# Antibody Fv substitutions against a zinc finger CHC2-type domain-containing protein

Target, zinc finger CHC2-type domain-containing protein: MIASNRLRHARFRRTTIDFAAVNRVALPHLEPLCRRWLPGGRRIGAEWVCGNLRGEAGQSCKVNLRTGRWADFAAGQGGGDPVSLAAAVAGIGQAEAARNLARMLDIKVGGGW

Starting Fv, numbered sequentially along each chain: VH: QVQLQESGPGLVKPSETLSLTCTVSGFSIFDYFWHWVRQAPGKGLEWLGVILIETKPTYNTPFTSRLTISVDTSKNQFSLKLSSVTAADTAVYYCAREDQPLFEHWGQGTLVTVSS VL: EIVLTQSPDFQSVTPKEKVTITCRASQSVGNYLHWYQQKPDQSPKLLIKHASELQSGIPSRFSGSGSGTDFTLTINSLEAEDAATYYCQQFHDNLWTFGQGTKLEIK

The two are predicted to dock like this:
Amino acid sequence: MIASNRLRHARFRRTTIDFAAVNRVALPHLEPLCRRWLPGGRRIGAEWVCGNLRGEAGQSCKVNLRTGRWADFAAGQGGGDPVSLAAAVAGIGQAEAARNLARMLDIKVGGGW
Amino acid sequence: QVQLQESGPGLVKPSETLSLTCTVSGFSIFDYFWHWVRQAPGKGLEWLGVILIETKPTYNTPFTSRLTISVDTSKNQFSLKLSSVTAADTAVYYCAREDQPLFEHWGQGTLVTVSS
Amino acid sequence: EIVLTQSPDFQSVTPKEKVTITCRASQSVGNYLHWYQQKPDQSPKLLIKHASELQSGIPSRFSGSGSGTDFTLTINSLEAEDAATYYCQQFHDNLWTFGQGTKLEIK
Repeated sequence: MIASNRLRHARFRRTTIDFAAVNRVALPHLEPLCRRWLPGGRRIGAEWVCGNLRGEAGQSCKVNLRTGRWADFAAGQGGGDPVSLAAAVAGIGQAEAARNLARMLDIKVGGGW
Repeated sequence: QVQLQESGPGLVKPSETLSLTCTVSGFSIFDYFWHWVRQAPGKGLEWLGVILIETKPTYNTPFTSRLTISVDTSKNQFSLKLSSVTAADTAVYYCAREDQPLFEHWGQGTLVTVSS
Repeated sequence: EIVLTQSPDFQSVTPKEKVTITCRASQSVGNYLHWYQQKPDQSPKLLIKHASELQSGIPSRFSGSGSGTDFTLTINSLEAEDAATYYCQQFHDNLWTFGQGTKLEIK
């Protein structure tokens, strides 16, 4: 605990995640991402349509591939962007999902965008 | 109709760089993950790596130091370079499109022989 | 890394026979296990996706089953044209793995 606090004080580097930048870069790639994350789904018009966030077949989960807005109507969940979708699918926080997307898409997380 | 076509030299000398290109028609290269897979004569399929346009490629572990996959968006093509080749790199090389983390569309394959 | 082990490596088979090929994953892949057919001098061709979904255009004599670690491809009444090598394939943690292959030849 004390060593951990000392490292935080001595090594305070602000790693701010630019969620807007991650989402902007991810959005054009959303269809191939959905194809991996929600493999029981398919594209219908401008949407990826599947049964749920586990990617099973069905029609009660939809992702708008143009805007990144998504909803799992049976589960009562939704979000507004690719990062929130990645987080919900993986069951992780949005900061971790954003870092994962940034690594995959070769985006700097934080400043410089 | 999606079509993938591998092209490049069929003979490469040991220690040199193997270079192949996959030309994609029927779909935009922006819309999919694109893969390279190879098959040594009489052997099984070996996944090499994958790329999504303007992102960092992922390579199979044995190839991380020798393999480069890249995209040329103006020609709707993606390419493979494998450096420091040996006879063990003799294989048929396939390009493939990722479909729901599986491969529904494959190129015809091109044999590359590594020989002096 | 997930290793896919197929059995058998090779089988000599008679037309009309029921043929079973297995694929065992070293850890669970759920139903994210796919089967391909490859004839000599041809590219692999997708047969079965997600363990049991028959690909469009594939004859109904082909079927797949299993989940987790143990998967089976079945050809219920073998045709001469089914002589080929069969591969299972999975995806896990941004890595794709193929089984070593099972070659079927007609007696």

All complex structures were predicted, and effects on binding were computed from those models rather than measured.

## Round 1: VL Phe91→Ser

VL Phe91→Ser, in CDR-L3, was predicted to improve binding. Neither side chain made a stable target contact. Elsewhere, VH Gln100 lost a hydrogen bond to the target Gly41 backbone, and target Arg36 lost its hydrogen bond with VL Asn94 and its packing against VL Trp96. These losses did not explain the gain. The variant became the working design.

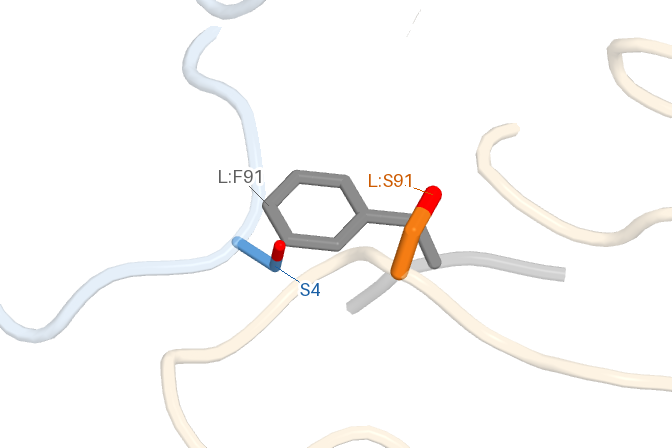
VL Phe91→Ser with target Ser4, showing the old side chain in gray, the new one in orange and the target in blue. The close-ups each come from a single predicted structure, whose polar contacts are dashed; the description keeps to bonds found in a majority of the models.

## Round 2: VH Asp31→Ser/VL Asn94→Gln

With VH Asp31→Ser/VL Asn94→Gln, the modelled interface deteriorated sharply. In CDR-H1, Asp31 had hydrogen-bonded through its backbone to target Arg35, despite lying near the like-charged Glu31. Serine only grazed target Glu31, Pro32 and Arg35. In CDR-L3, the longer glutamine packed against target Arg6, whereas asparagine had brushed Arg36. The lost hydrogen bond may have contributed, but the two effects could not be separated. Neither substitution was kept.

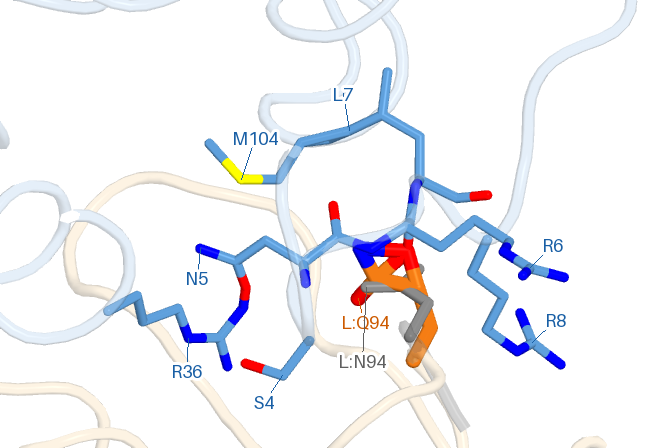
VL Asn94→Gln with target residues including Arg6, Arg36 and Met104.

## Round 3: VL Asn94→Asp

VL Asn94→Asp left predicted binding essentially unchanged. The marginal contact with target Arg36 disappeared, while VH Tyr32 gained a hydrogen bond to target Arg35. Although aspartate can pair with arginine, it found no stable partner here, suggesting that this position contributed little. The working design retained asparagine.

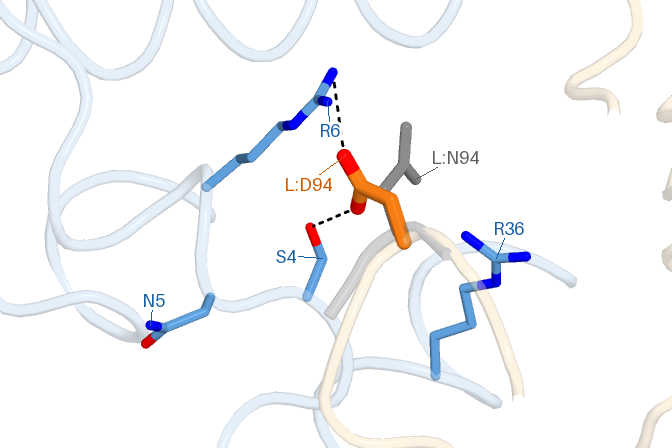
VL Asn94→Asp with target Ser4, Asn5, Arg6 and Arg36.

## Round 4: VH Asp31→Val/VL Tyr32→Leu

The VH Asp31→Val/VL Tyr32→Leu variant was expected to be a much weaker binder and was discarded. VH Asp31 had bonded to target Arg35, and the CDR-L1 tyrosine had rested against target Pro39. The variant could not be placed reliably, leaving its contacts unknown. Aromatic rings often pack well on proline, so losing the ring was one possible cost, alongside placing a hydrophobic valine among charged residues.

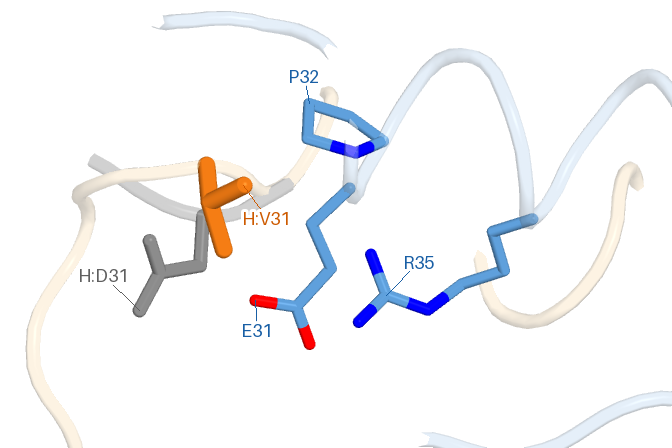
VH Asp31→Val, overlaid on the working design's pose, with target Glu31, Pro32 and Arg35.

## Round 5: VL Trp96→Asn

VL Trp96→Asn was predicted to impair binding severely. This CDR-L3 tryptophan had made only slight contact with target Arg36, yet its replacement left no dependable binding pose. That contact alone did not account for the effect; the large indole may instead have supported the neighbouring loops. Tryptophan was retained.

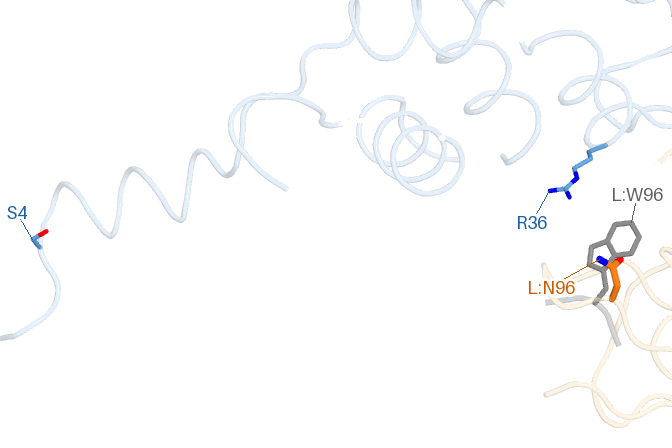
VL Trp96→Asn with target Ser4 and Arg36.

## Round 6: VH Asp31→Tyr/VL Tyr32→Asn

A large loss of binding was predicted for VH Asp31→Tyr/VL Tyr32→Asn, which was not carried forward. The original residues had engaged target Arg35 and Pro39, respectively, and the variant had no well-defined pose. Tyrosine may have fitted poorly in CDR-H1, or the small, polar asparagine may have offered the proline too little surface. Neither effect was isolated.

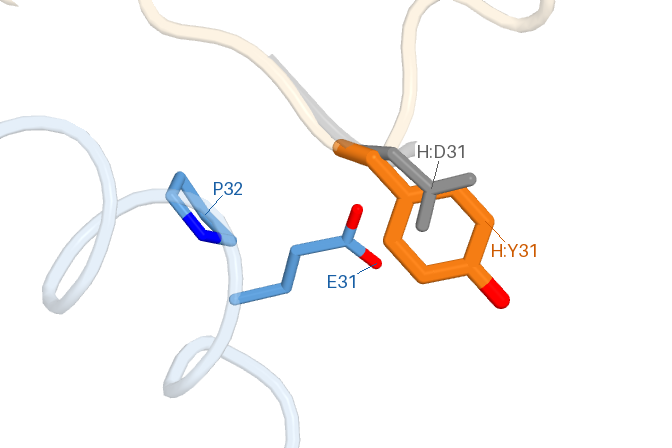
VH Asp31→Tyr with target Glu31 and Pro32.

## Round 7: VH Gln100→Asn

VH Gln100→Asn, in CDR-H3, was expected to give a weaker binder. Glutamine had packed against target Pro39, whereas asparagine only skimmed Arg35 and Pro39. Both carry an amide, so the difference probably reflected the reach provided by one methylene group. Glutamine stayed.

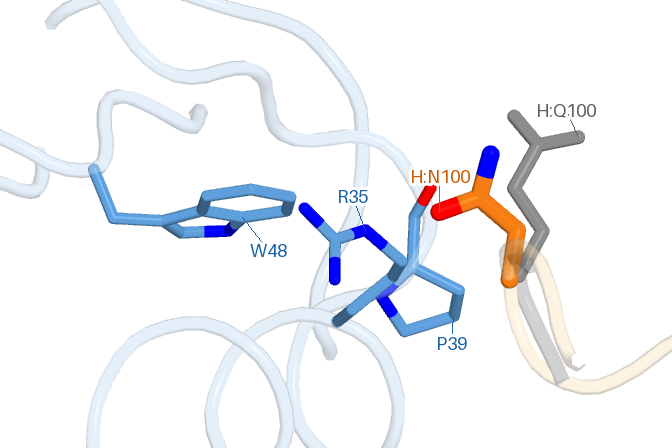
VH Gln100→Asn with target Arg35, Pro39 and Trp48.

## Round 8: VH Phe30→Val/Ile53→Ser

The modelled interface improved with VH Phe30→Val/Ile53→Ser, and both substitutions entered the working design. Position 30 in CDR-H1 had no persistent target contact before or after, and position 53 in CDR-H2 remained in glancing contact with target His29. Smaller side chains may have let the loops settle more favorably, but the contacts offered no explanation, and neither substitution could be credited individually.

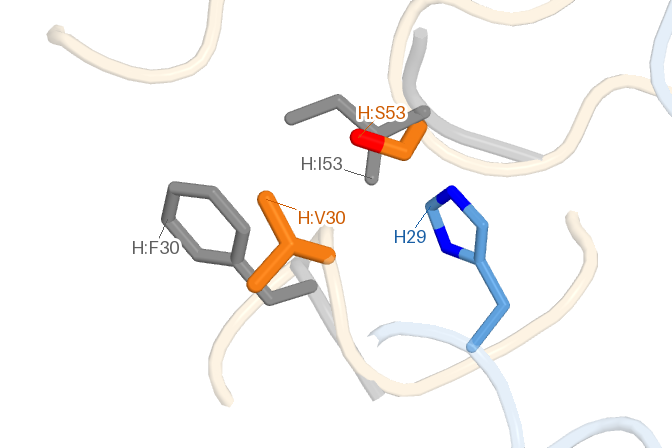
VH Phe30→Val/Ile53→Ser with target His29.

## Round 9: VH Phe33→Asp

VH Phe33→Asp was predicted to impair binding greatly and was rejected. The CDR-H1 phenylalanine had lain against Pro32, Leu33 and Arg36 on a target helix. With aspartate, no reliable complex emerged. A short carboxylate presumably could not replace a ring covering this largely nonpolar patch, even with an arginine nearby.

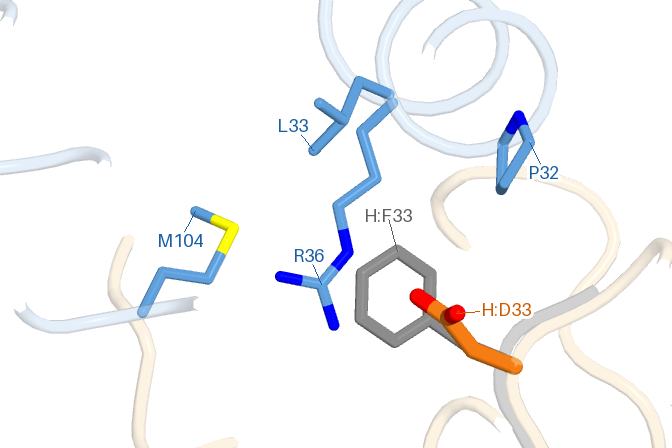
VH Phe33→Asp, overlaid on the working design's pose, with target Pro32, Leu33, Arg36 and Met104.

## Round 10: VH Asp99→Gln

After VH Asp99→Gln, the modelled interface deteriorated markedly. The CDR-H3 aspartate had packed against target Arg35 and formed a salt bridge with it, while neutral glutamine scarcely reached it. A new hydrogen bond from VH Gln100 to the target Pro39 backbone did not compensate, suggesting that the charge pair was important. Aspartate was kept.

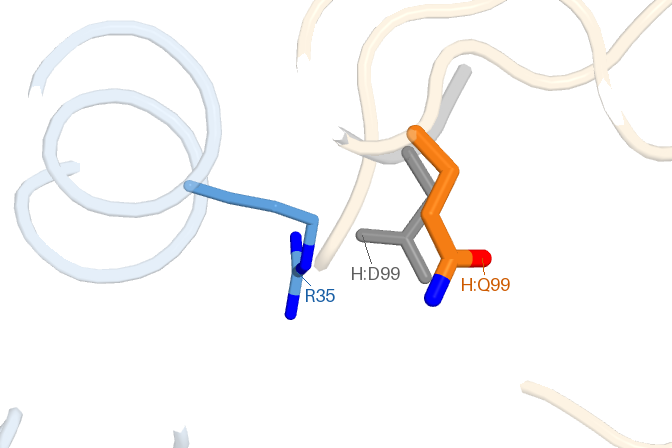
VH Asp99→Gln with target Arg35.

## Round 11: VH Asp31→Lys

The charge reversal VH Asp31→Lys was expected to yield a far weaker binder. It preserved the backbone hydrogen bond to target Arg35 and removed the like-charge pairing with target Glu31, but brought a positive charge near target Arg43. VH Thr55 and Glu98 lost packing against target His29 and Arg36, respectively, although VH Pro101 gained contact with target Pro39. The new repulsion and looser packing may have outweighed any relief, and the working design was unchanged.

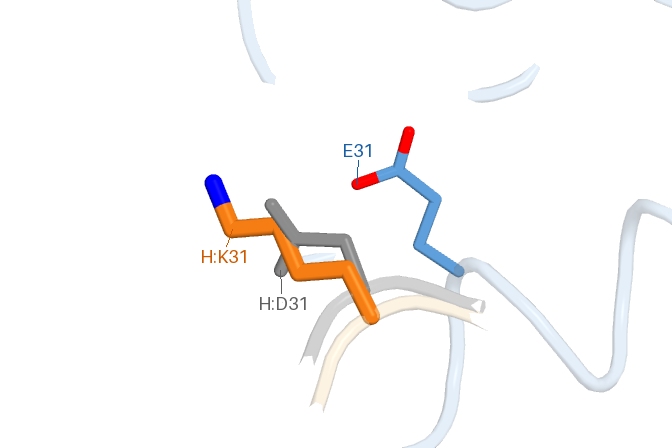
VH Asp31→Lys with target Glu31.

## Round 12: VH Glu104→Asp

VH Glu104→Asp was predicted to improve binding and was carried forward. It shortened a CDR-H3 side chain while preserving its charge. Neither residue contacted the target consistently, so the benefit was presumably indirect, perhaps through the conformation of the loop bearing VH Glu98 and Asp99.

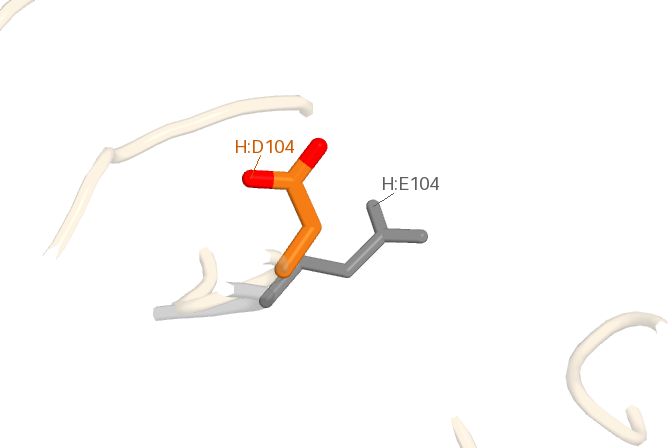
VH Glu104→Asp, with no target residue close enough to be drawn.

## Round 13: VH Glu98→Tyr

Predicted binding fell steeply with VH Glu98→Tyr. The CDR-H3 glutamate had both packed against target Arg36 and formed a salt bridge with it, whereas the tyrosine variant adopted no trustworthy pose. Loss of the negative charge, added bulk or both probably disrupted this site. Glutamate was retained.

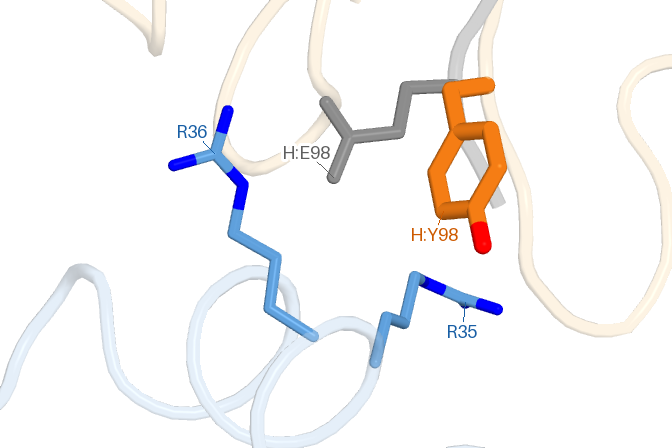
VH Glu98→Tyr, overlaid on the working design's pose, with target Arg35 and Arg36.

## Round 14: VH Leu52→Trp

The VH Leu52→Trp variant was expected to be a much weaker binder and was set aside. In CDR-H2, leucine had fitted against target His29 and Pro32. With tryptophan, the placement of the Fv became uncertain. Both residues are hydrophobic, so the size or shape of the indole was the likelier problem.

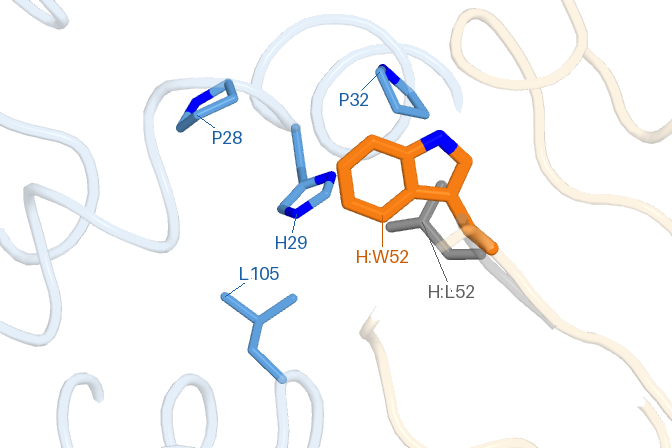
VH Leu52→Trp, overlaid on the working design's pose, with target Pro28, His29, Pro32 and Leu105.

## Round 15: VH Asp31→Lys/Lys56→Ile

VH Asp31→Lys/Lys56→Ile was predicted to impair binding severely and was not adopted. VH Lys31 again kept the backbone bond to target Arg35 while approaching Arg43. In CDR-H2, isoleucine preserved lysine's packing against target Asp106 and added a backbone-to-backbone hydrogen bond with target Met104, which VH Phe33 now also contacted. Because Asp31→Lys alone had been strongly unfavorable, it could have accounted for the loss, leaving the effect of isoleucine unresolved.

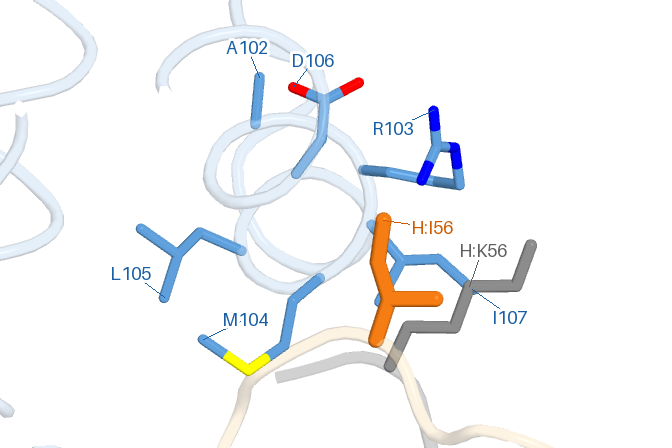
VH Lys56→Ile with target residues Ala102 through Ile107.

## Round 16: VH Lys56→Tyr

With VH Lys56→Tyr, the modelled interface deteriorated greatly. Lysine had lain against Asp106 in a target loop, and the variant gave no credible binding arrangement. A flexible, positive side chain may have suited this acidic neighbour better than a rigid ring, although no salt bridge had been seen. Lysine remained in the working design.

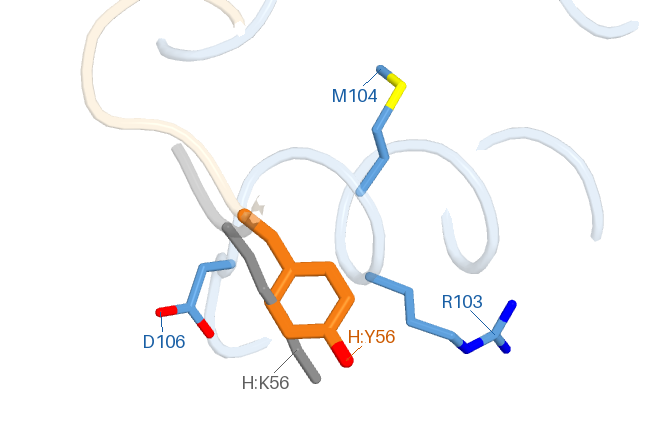
VH Lys56→Tyr, overlaid on the working design's pose, with target Arg103, Met104 and Asp106.

## Round 17: VH Val30→Ser

VH Val30→Ser made no appreciable difference to predicted binding. Valine by now lightly touched target Pro32, and serine did the same, although the pose shifted. This peripheral position appeared to tolerate either small side chain, and valine was kept.

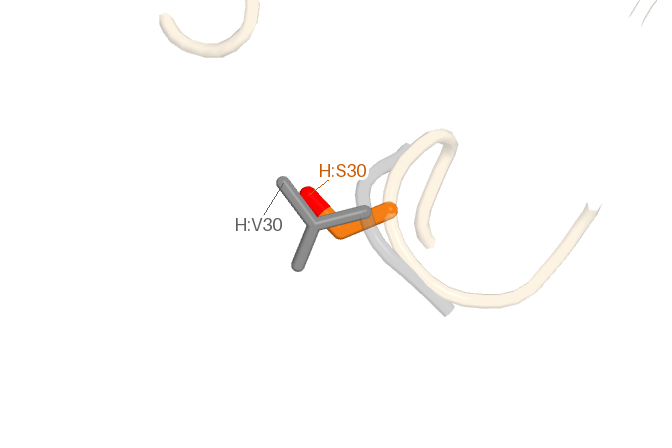
VH Val30→Ser, with no target residue near enough to be shown.

## Final design: VH Phe30→Val/Ile53→Ser/Glu104→Asp with VL Phe91→Ser

The highest-ranked variant combined the substitutions from rounds 1, 8 and 12. Its interface was modelled with confidence, and it was expected to be a much stronger binder than the starting Fv.

Final sequence: VH: QVQLQESGPGLVKPSETLSLTCTVSGFSIVDYFWHWVRQAPGKGLEWLGVILSETKPTYNTPFTSRLTISVDTSKNQFSLKLSSVTAADTAVYYCAREDQPLFDHWGQGTLVTVSS VL: EIVLTQSPDFQSVTPKEKVTITCRASQSVGNYLHWYQQKPDQSPKLLIKHASELQSGIPSRFSGSGSGTDFTLTINSLEAEDAATYYCQQSHDNLWTFGQGTKLEIK

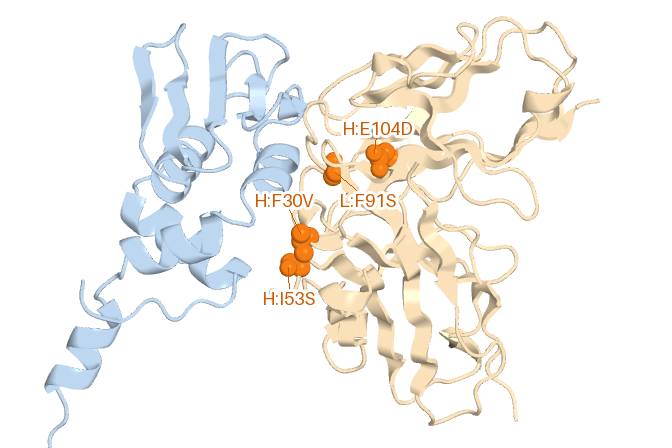
The whole final complex, with the target in pale blue, the Fv in pale orange and side chains that differ from the start as orange spheres.

The predictions favored acidic CDR-H3 residues facing the target's helical arginines, with VH Glu98 paired to Arg36 and VH Asp99 to Arg35. Target Arg35 also hydrogen-bonded with VH Tyr32 and the backbone of VH Asp31. Alongside these polar contacts, the models preferred an aromatic ring at VH 33 over target Pro32, Leu33 and Arg36, a medium-sized aliphatic residue at VH 52 against target His29 and Pro32, and lysine at VH 56 beside target Asp106. VH Thr55 packed against target His29 and Leu105, while VH Pro101 and VL Tyr32 covered target Pro39.

The predictions also favored keeping VL Trp96 and VH Gln100, although neither was among the main final contacts, and the retained substitutions all placed smaller side chains at positions with little or no target contact. They argued against removing either salt-bridging acid, putting aspartate at VH 33 or lysine at VH 31, and introducing bulky aromatic residues at VH 52 or 56.